# Designing a nanobody against an HPt domain-containing protein from Rhizobiaceae

Target sequence: MQEPGKTLDEMTLRERSNIMSMVAEALEETAGQAQEIGDIRYAANSSCLAHTIRGLVSDLSPRELRAATILLEQGISLVASFENRMRGGSTLQ

Starting nanobody, numbered sequentially along the chain: QVQLVESGGGSVQPGESLRLSCQASGRALGVIYFAWYRQAPGKQRELVARILLNSNTYYGDSAWGRFTISRDNTRNTVYLQMTSLNVEDTAVYYCNGFIYDRGSPEPFTAYWGRGTQVTVSS

Every structure and binding verdict here comes from computation, and none from experiment.

## Trial 1

What does Leu53Val do in the nanobody's CDR2?

Prediction: The replacement is neutral. Leucine touches target Ala26 and Val79, while the shorter valine keeps only Val79, at no apparent cost. The starting design remains the template, the best so far on which each trial builds.

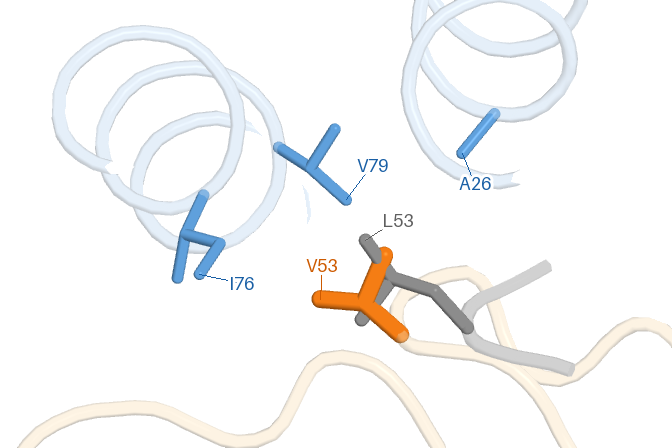
Leu53Val near target Ala26, Ile76 and Val79, with the old side chain gray, the new one orange and target residues blue. Only one of the repeated predictions is pictured each time, with dashes for its possible hydrogen bonds; only those that persist from model to model count as bonds in the text.

## Trial 2

How does Tyr33Phe in CDR1 fare?

Prediction: It is beneficial and enters the template. Both rings rest against target Ile19 and Met22, a greasy patch that may suit a ring without a hydroxyl. Contacts also shift elsewhere: binder Arg50 gains a salt bridge to target Glu25, while binder Leu53 and Asn54 leave target Ala26.

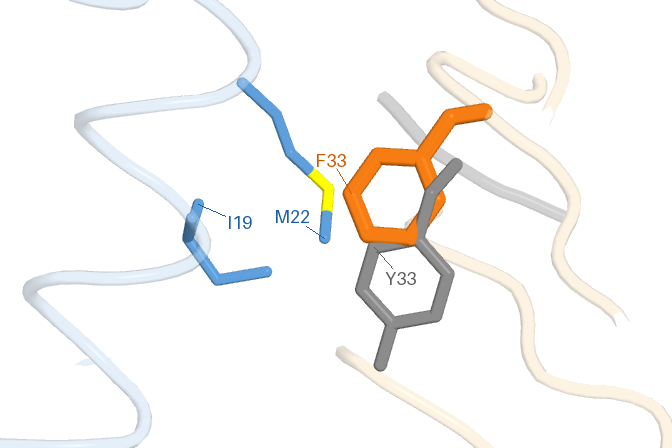
Tyr33Phe beside target Ile19 and Met22.

## Trial 3

What follows from Phe108Met in CDR3?

Prediction: This design is much less likely to bind, by the model. Phenylalanine lies against target Leu8, Thr69, Leu72, Glu73 and Ile76, and methionine keeps all but Thr69. A flexible chain probably fills this site less well than a flat ring.

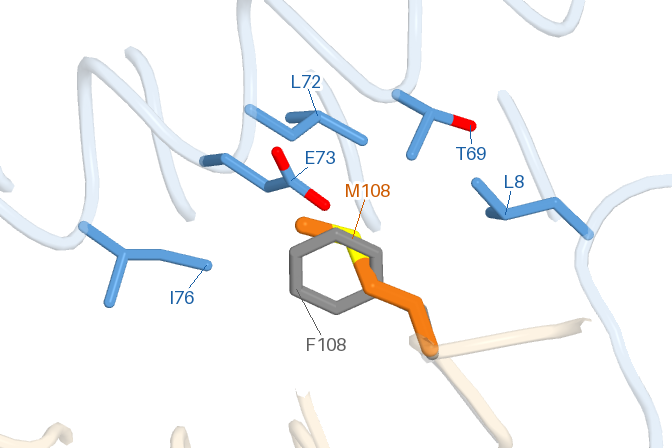
Phe108Met with target Leu8, Thr69, Leu72, Glu73 and Ile76.

## Trial 4

And what of Phe108Asn?

Prediction: The effect is strongly deleterious. The nanobody can no longer be placed reliably, so the new contacts are unknown. A small polar amide is presumably a poor partner for target Leu8, Leu72 and Ile76.

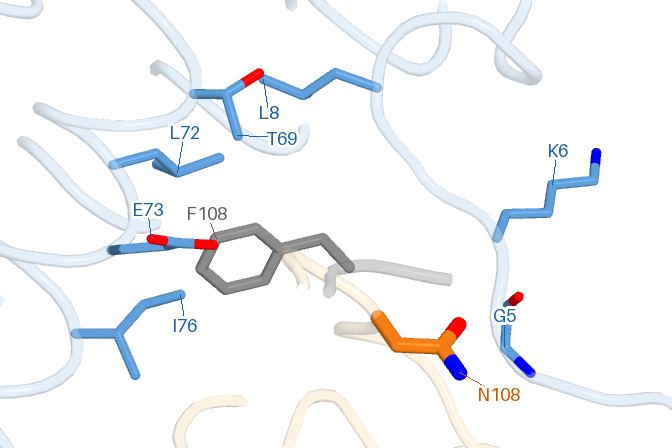
Phe108Asn with target Gly5, Lys6, Leu8, Thr69, Leu72, Glu73 and Ile76.

## Trial 5

How does Leu53Tyr/Phe108Glu compare with the template?

Prediction: The pair is highly deleterious and leaves the binding arrangement uncertain. Tyrosine adds bulk where leucine touched target Val79, and glutamate brings negative charge to a largely hydrophobic site beside target Glu73. The previous two trials make position 108 the likelier cause, though neither replacement is tested alone.

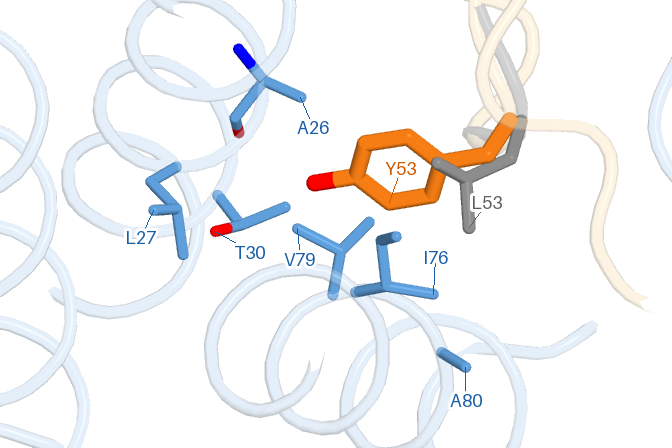
Leu53Tyr, laid onto the earlier design's pose, with target Ala26, Leu27, Thr30, Ile76, Val79 and Ala80.

## Trial 6

What is the effect of Thr109Gln in CDR3?

Prediction: Binding is less likely, by the model. Threonine touches target Gly5 and Lys6, whereas glutamine touches Lys6 and Thr7, and binder Tyr111 picks up target Pro4. This exchange along the target's N-terminal loop does not clearly explain the decline.

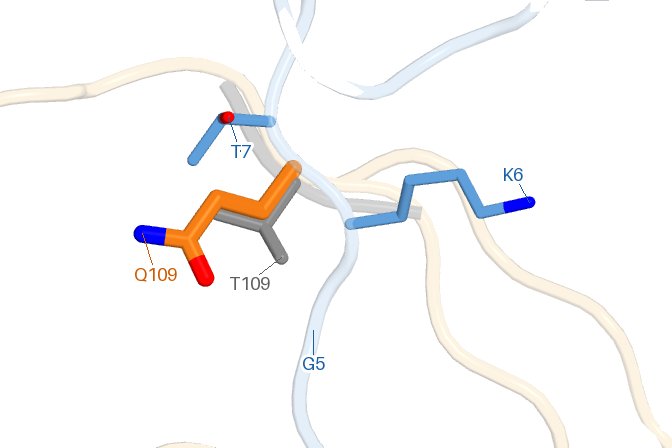
Thr109Gln beside target Gly5, Lys6 and Thr7.

## Trial 7

What happens with Phe33Glu/Thr109Ile?

Prediction: Together they are strongly deleterious. Binder Ile109 keeps threonine's contacts with target Gly5 and Lys6, while binder Glu33 holds target Met22 but loses Ile19. A charge on that hydrophobic patch is a plausible cause, although the isoleucine may contribute.

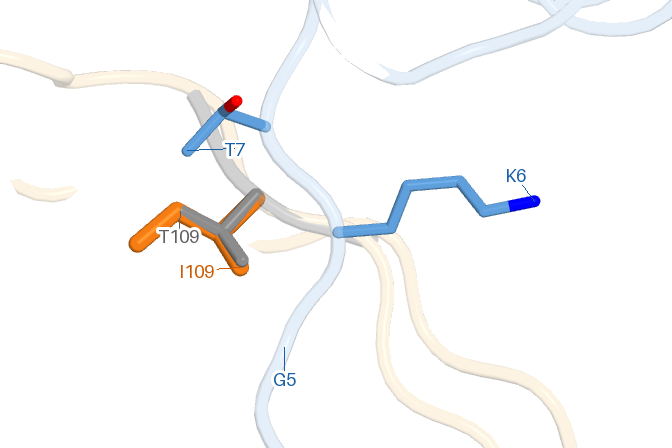
Thr109Ile beside target Gly5, Lys6 and Thr7.

## Trial 8

Where does Phe98Ile in CDR3 leave the design?

Prediction: It is far less likely to bind, by the model. Phenylalanine spans target Met11 and Ile19, but isoleucine reaches only Ile19, and binder Phe108 slips off target Leu8. Gains elsewhere, including a hydrogen bond from binder Asn56 to target Glu29, do not compensate. The ring's reach seems to matter.

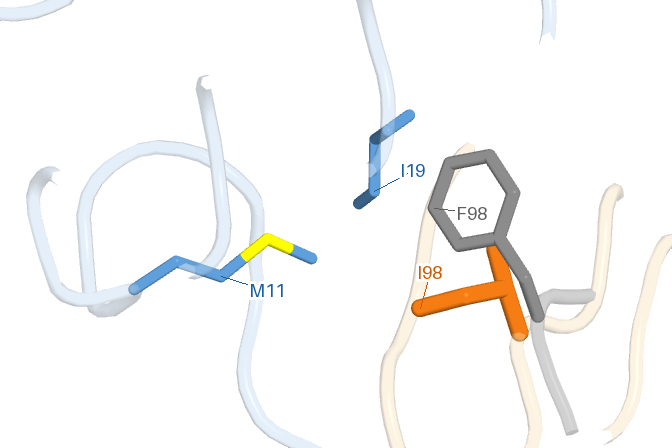
Phe98Ile with target Met11 and Ile19.

## Trial 9

What does Phe108Val do?

Prediction: This replacement is severely deleterious, and no dependable structure of the complex emerges. Valine is hydrophobic but probably too small to cover the surface from target Leu8 to Ile76 that the ring occupies.

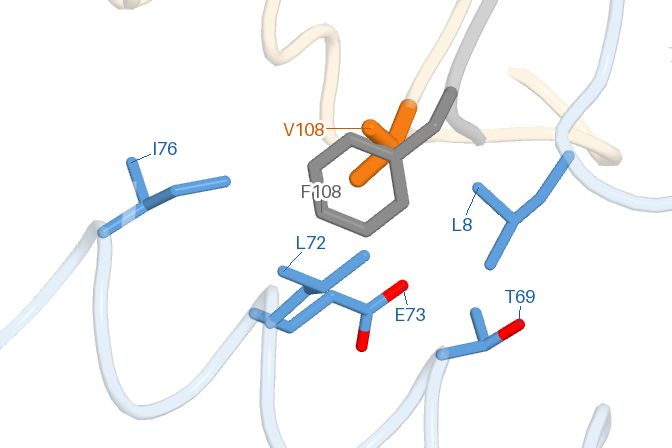
Phe108Val with target Leu8, Thr69, Leu72, Glu73 and Ile76.

## Trial 10

How does Ala110Leu in CDR3 turn out?

Prediction: The design is more likely to bind, by the model, and becomes the template. The backbone hydrogen bond to target Lys6 persists, and leucine now reaches target Met11, Glu15 and Ile19, apparently filling space that alanine left open. Binder Trp112 and Asn56 also gain hydrogen bonds to target Glu15 and Glu29, respectively.

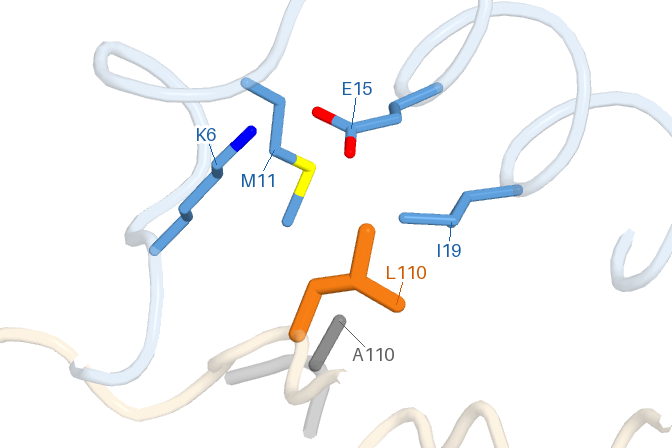
Ala110Leu with target Lys6, Met11, Glu15 and Ile19.

## Trial 11

What comes of Asn54Glu/Asn56His in CDR2?

Prediction: The pair is beneficial, and both join the template. Binder Glu54 still touches target Glu83 and adds a hydrogen bond to it through the backbone, so that gain need not reflect the new charge. Binder His56 keeps asparagine's hydrogen bond to target Glu29, adds one to Glu83, and settles against Ala26 and Val79.

Nearby, binder Leu52 gains target Val23, and binder Leu53 gains target Ile76 and Ala80. The whole loop seems to sit more snugly, so neither replacement can take sole credit.

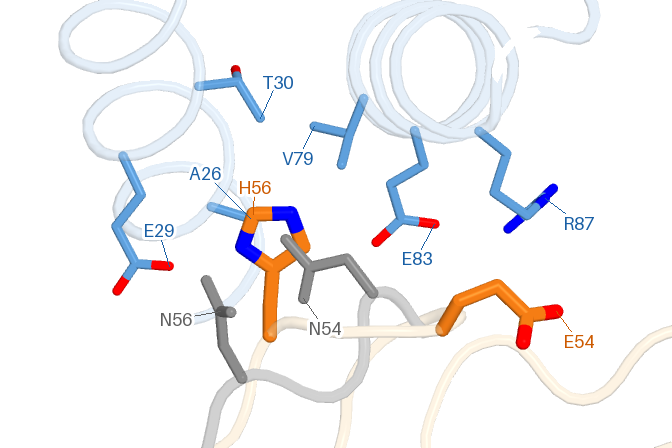
Asn54Glu/Asn56His with target Ala26, Glu29, Thr30, Val79, Glu83 and Arg87.

## Trial 12

How does the design respond to Phe98Thr/Glu106Val in CDR3?

Prediction: The combination is deleterious. Binder Thr98 loses target Met11 and only grazes Ile19, which binder Leu110 also lets go. Binder Val106 keeps the contact with target Thr7 and removes a negative charge near target Asp9. Any relief there is probably outweighed by losing the ring, in keeping with Phe98Ile.

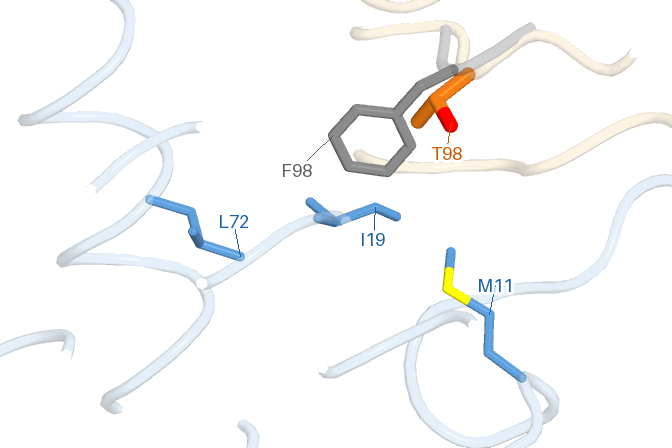
Phe98Thr with target Met11, Ile19 and Leu72.

## Trial 13

What is the result of Leu52Ile/Leu110Glu?

Prediction: Binding becomes much less likely, by the model. In CDR2, Ile52 keeps target Met22 but loses Val23. Binder Glu110 retains the backbone bond to target Lys6 but gives up Met11, Glu15 and Ile19. An acid likely suits that hydrophobic, partly acidic spot poorly, though the two effects cannot be separated.

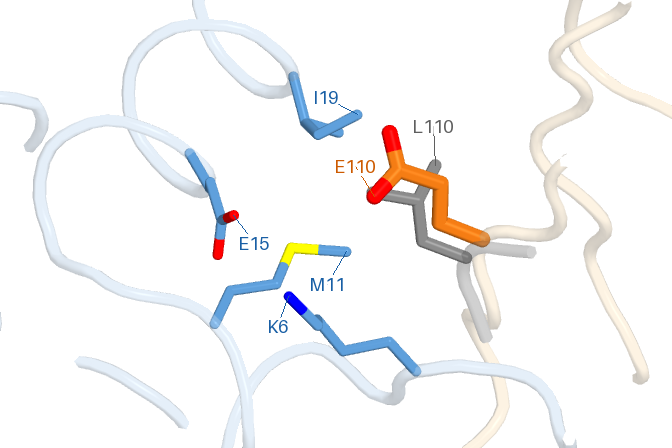
Leu110Glu with target Lys6, Met11, Glu15 and Ile19.

## Trial 14

What does Glu106Ser change?

Prediction: Its effect is neutral, and the template stands. Serine touches target Thr7 as glutamate does, without the like charge near target Asp9. That repulsion appears to cost little.

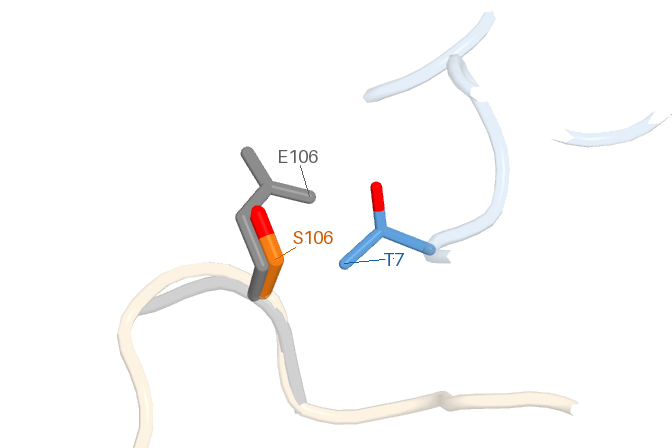
Glu106Ser beside target Thr7.

## Trial 15

How does Tyr100Glu in CDR3 fare?

Prediction: It is neutral and is not kept. Tyrosine lies against target Glu73 and hydrogen-bonds to it, whereas glutamate merely puts a like charge nearby. A new hydrogen bond from binder Arg102 to target Ser77 may offset the loss.

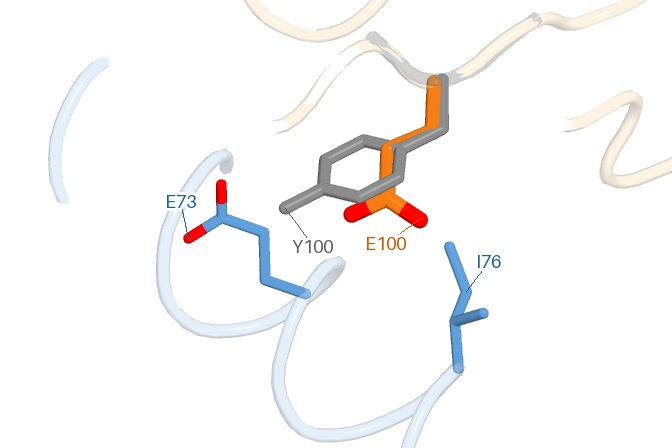
Tyr100Glu near target Glu73 and Ile76.

## Trial 16

What happens with Phe108Trp/Leu110Ile?

Prediction: These replacements are jointly very deleterious. Binder Trp108 gains packing and a backbone hydrogen bond with target Leu8 but loses Thr69. Binder Ile110 stays with target Lys6 and Met11 but misses Glu15 and Ile19, and binder Trp112 loses its bond to target Glu15. Both side chains remain hydrophobic, which points to a problem of shape at one or both positions.

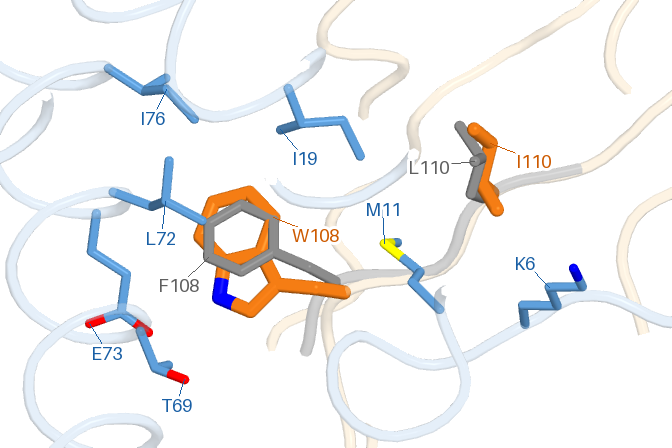
Phe108Trp/Leu110Ile with target Lys6, Met11, Ile19, Thr69, Leu72, Glu73 and Ile76.

## Trial 17

What does Ile32Val/Phe33Asn do in CDR1?

Prediction: The pair is neutral, leaving the template unchanged. Binder Val32 keeps target Ile76, and binder Asn33 keeps target Met22. Asn33 and Leu110 both lose target Ile19, while binder Phe98 gains target Met22, perhaps compensating. A ring at position 33 thus seems dispensable here, and Glu33's trouble, if any, may lie in its charge.

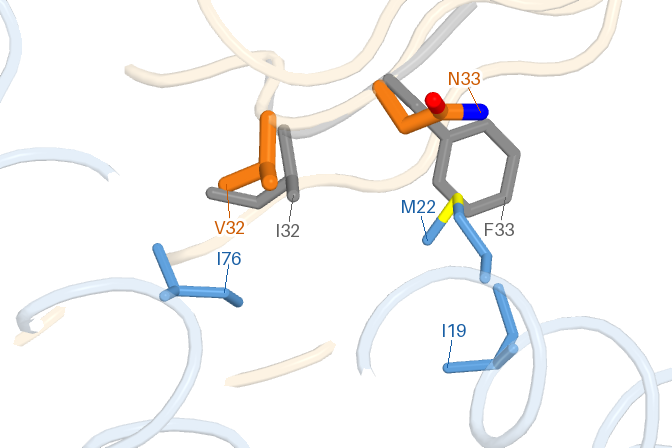
Ile32Val/Phe33Asn with target Ile19, Met22 and Ile76.

## What the target wants

The best design carries Tyr33Phe/Asn54Glu/Asn56His/Ala110Leu. By the model, it has a confidently placed interface and is far more likely to bind than the starting nanobody.

Final sequence: QVQLVESGGGSVQPGESLRLSCQASGRALGVIFFAWYRQAPGKQRELVARILLESHTYYGDSAWGRFTISRDNTRNTVYLQMTSLNVEDTAVYYCNGFIYDRGSPEPFTLYWGRGTQVTVSS

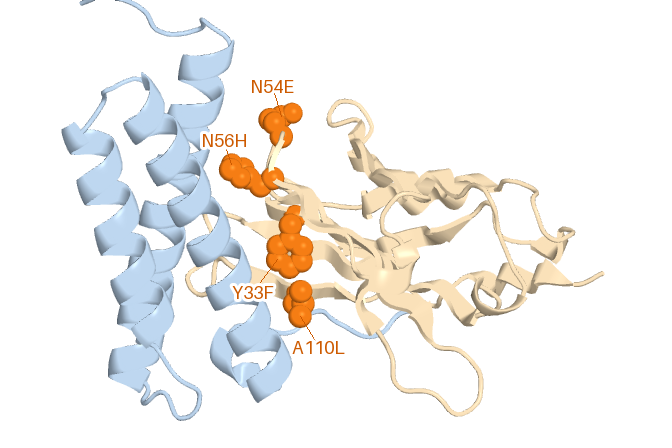
The final complex, with the target pale blue, the binder pale orange and side chains that differ from the start as orange spheres.

The predictions favor well-fitted hydrophobic side chains in CDR3. Binder position 108 wants phenylalanine against target Thr69, Leu72, Glu73 and Ile76, and every design lacking it fares far worse. Binder Phe98 and Leu110 together cover target Met11 and Ile19, while the backbone at 110 bonds to target Lys6. At binder position 109, threonine is preferred to glutamine.

In CDR1, the predictions favor phenylalanine over tyrosine at 33, facing target Ile19 and Met22, although asparagine is tolerated alongside Val32. In CDR2, they favor the Glu54/His56 pair, with histidine bridging target Glu29 and Glu83 and the leucines at 52 and 53 lying on neighboring hydrophobic residues. Binder positions 100 and 106 appear more forgiving.

The predictions argue against smaller side chains at binder positions 98 and 108. Less certainly, since these come only in pairs, they also discourage acids at 33, 108 and 110, and the Trp108/Ile110 combination.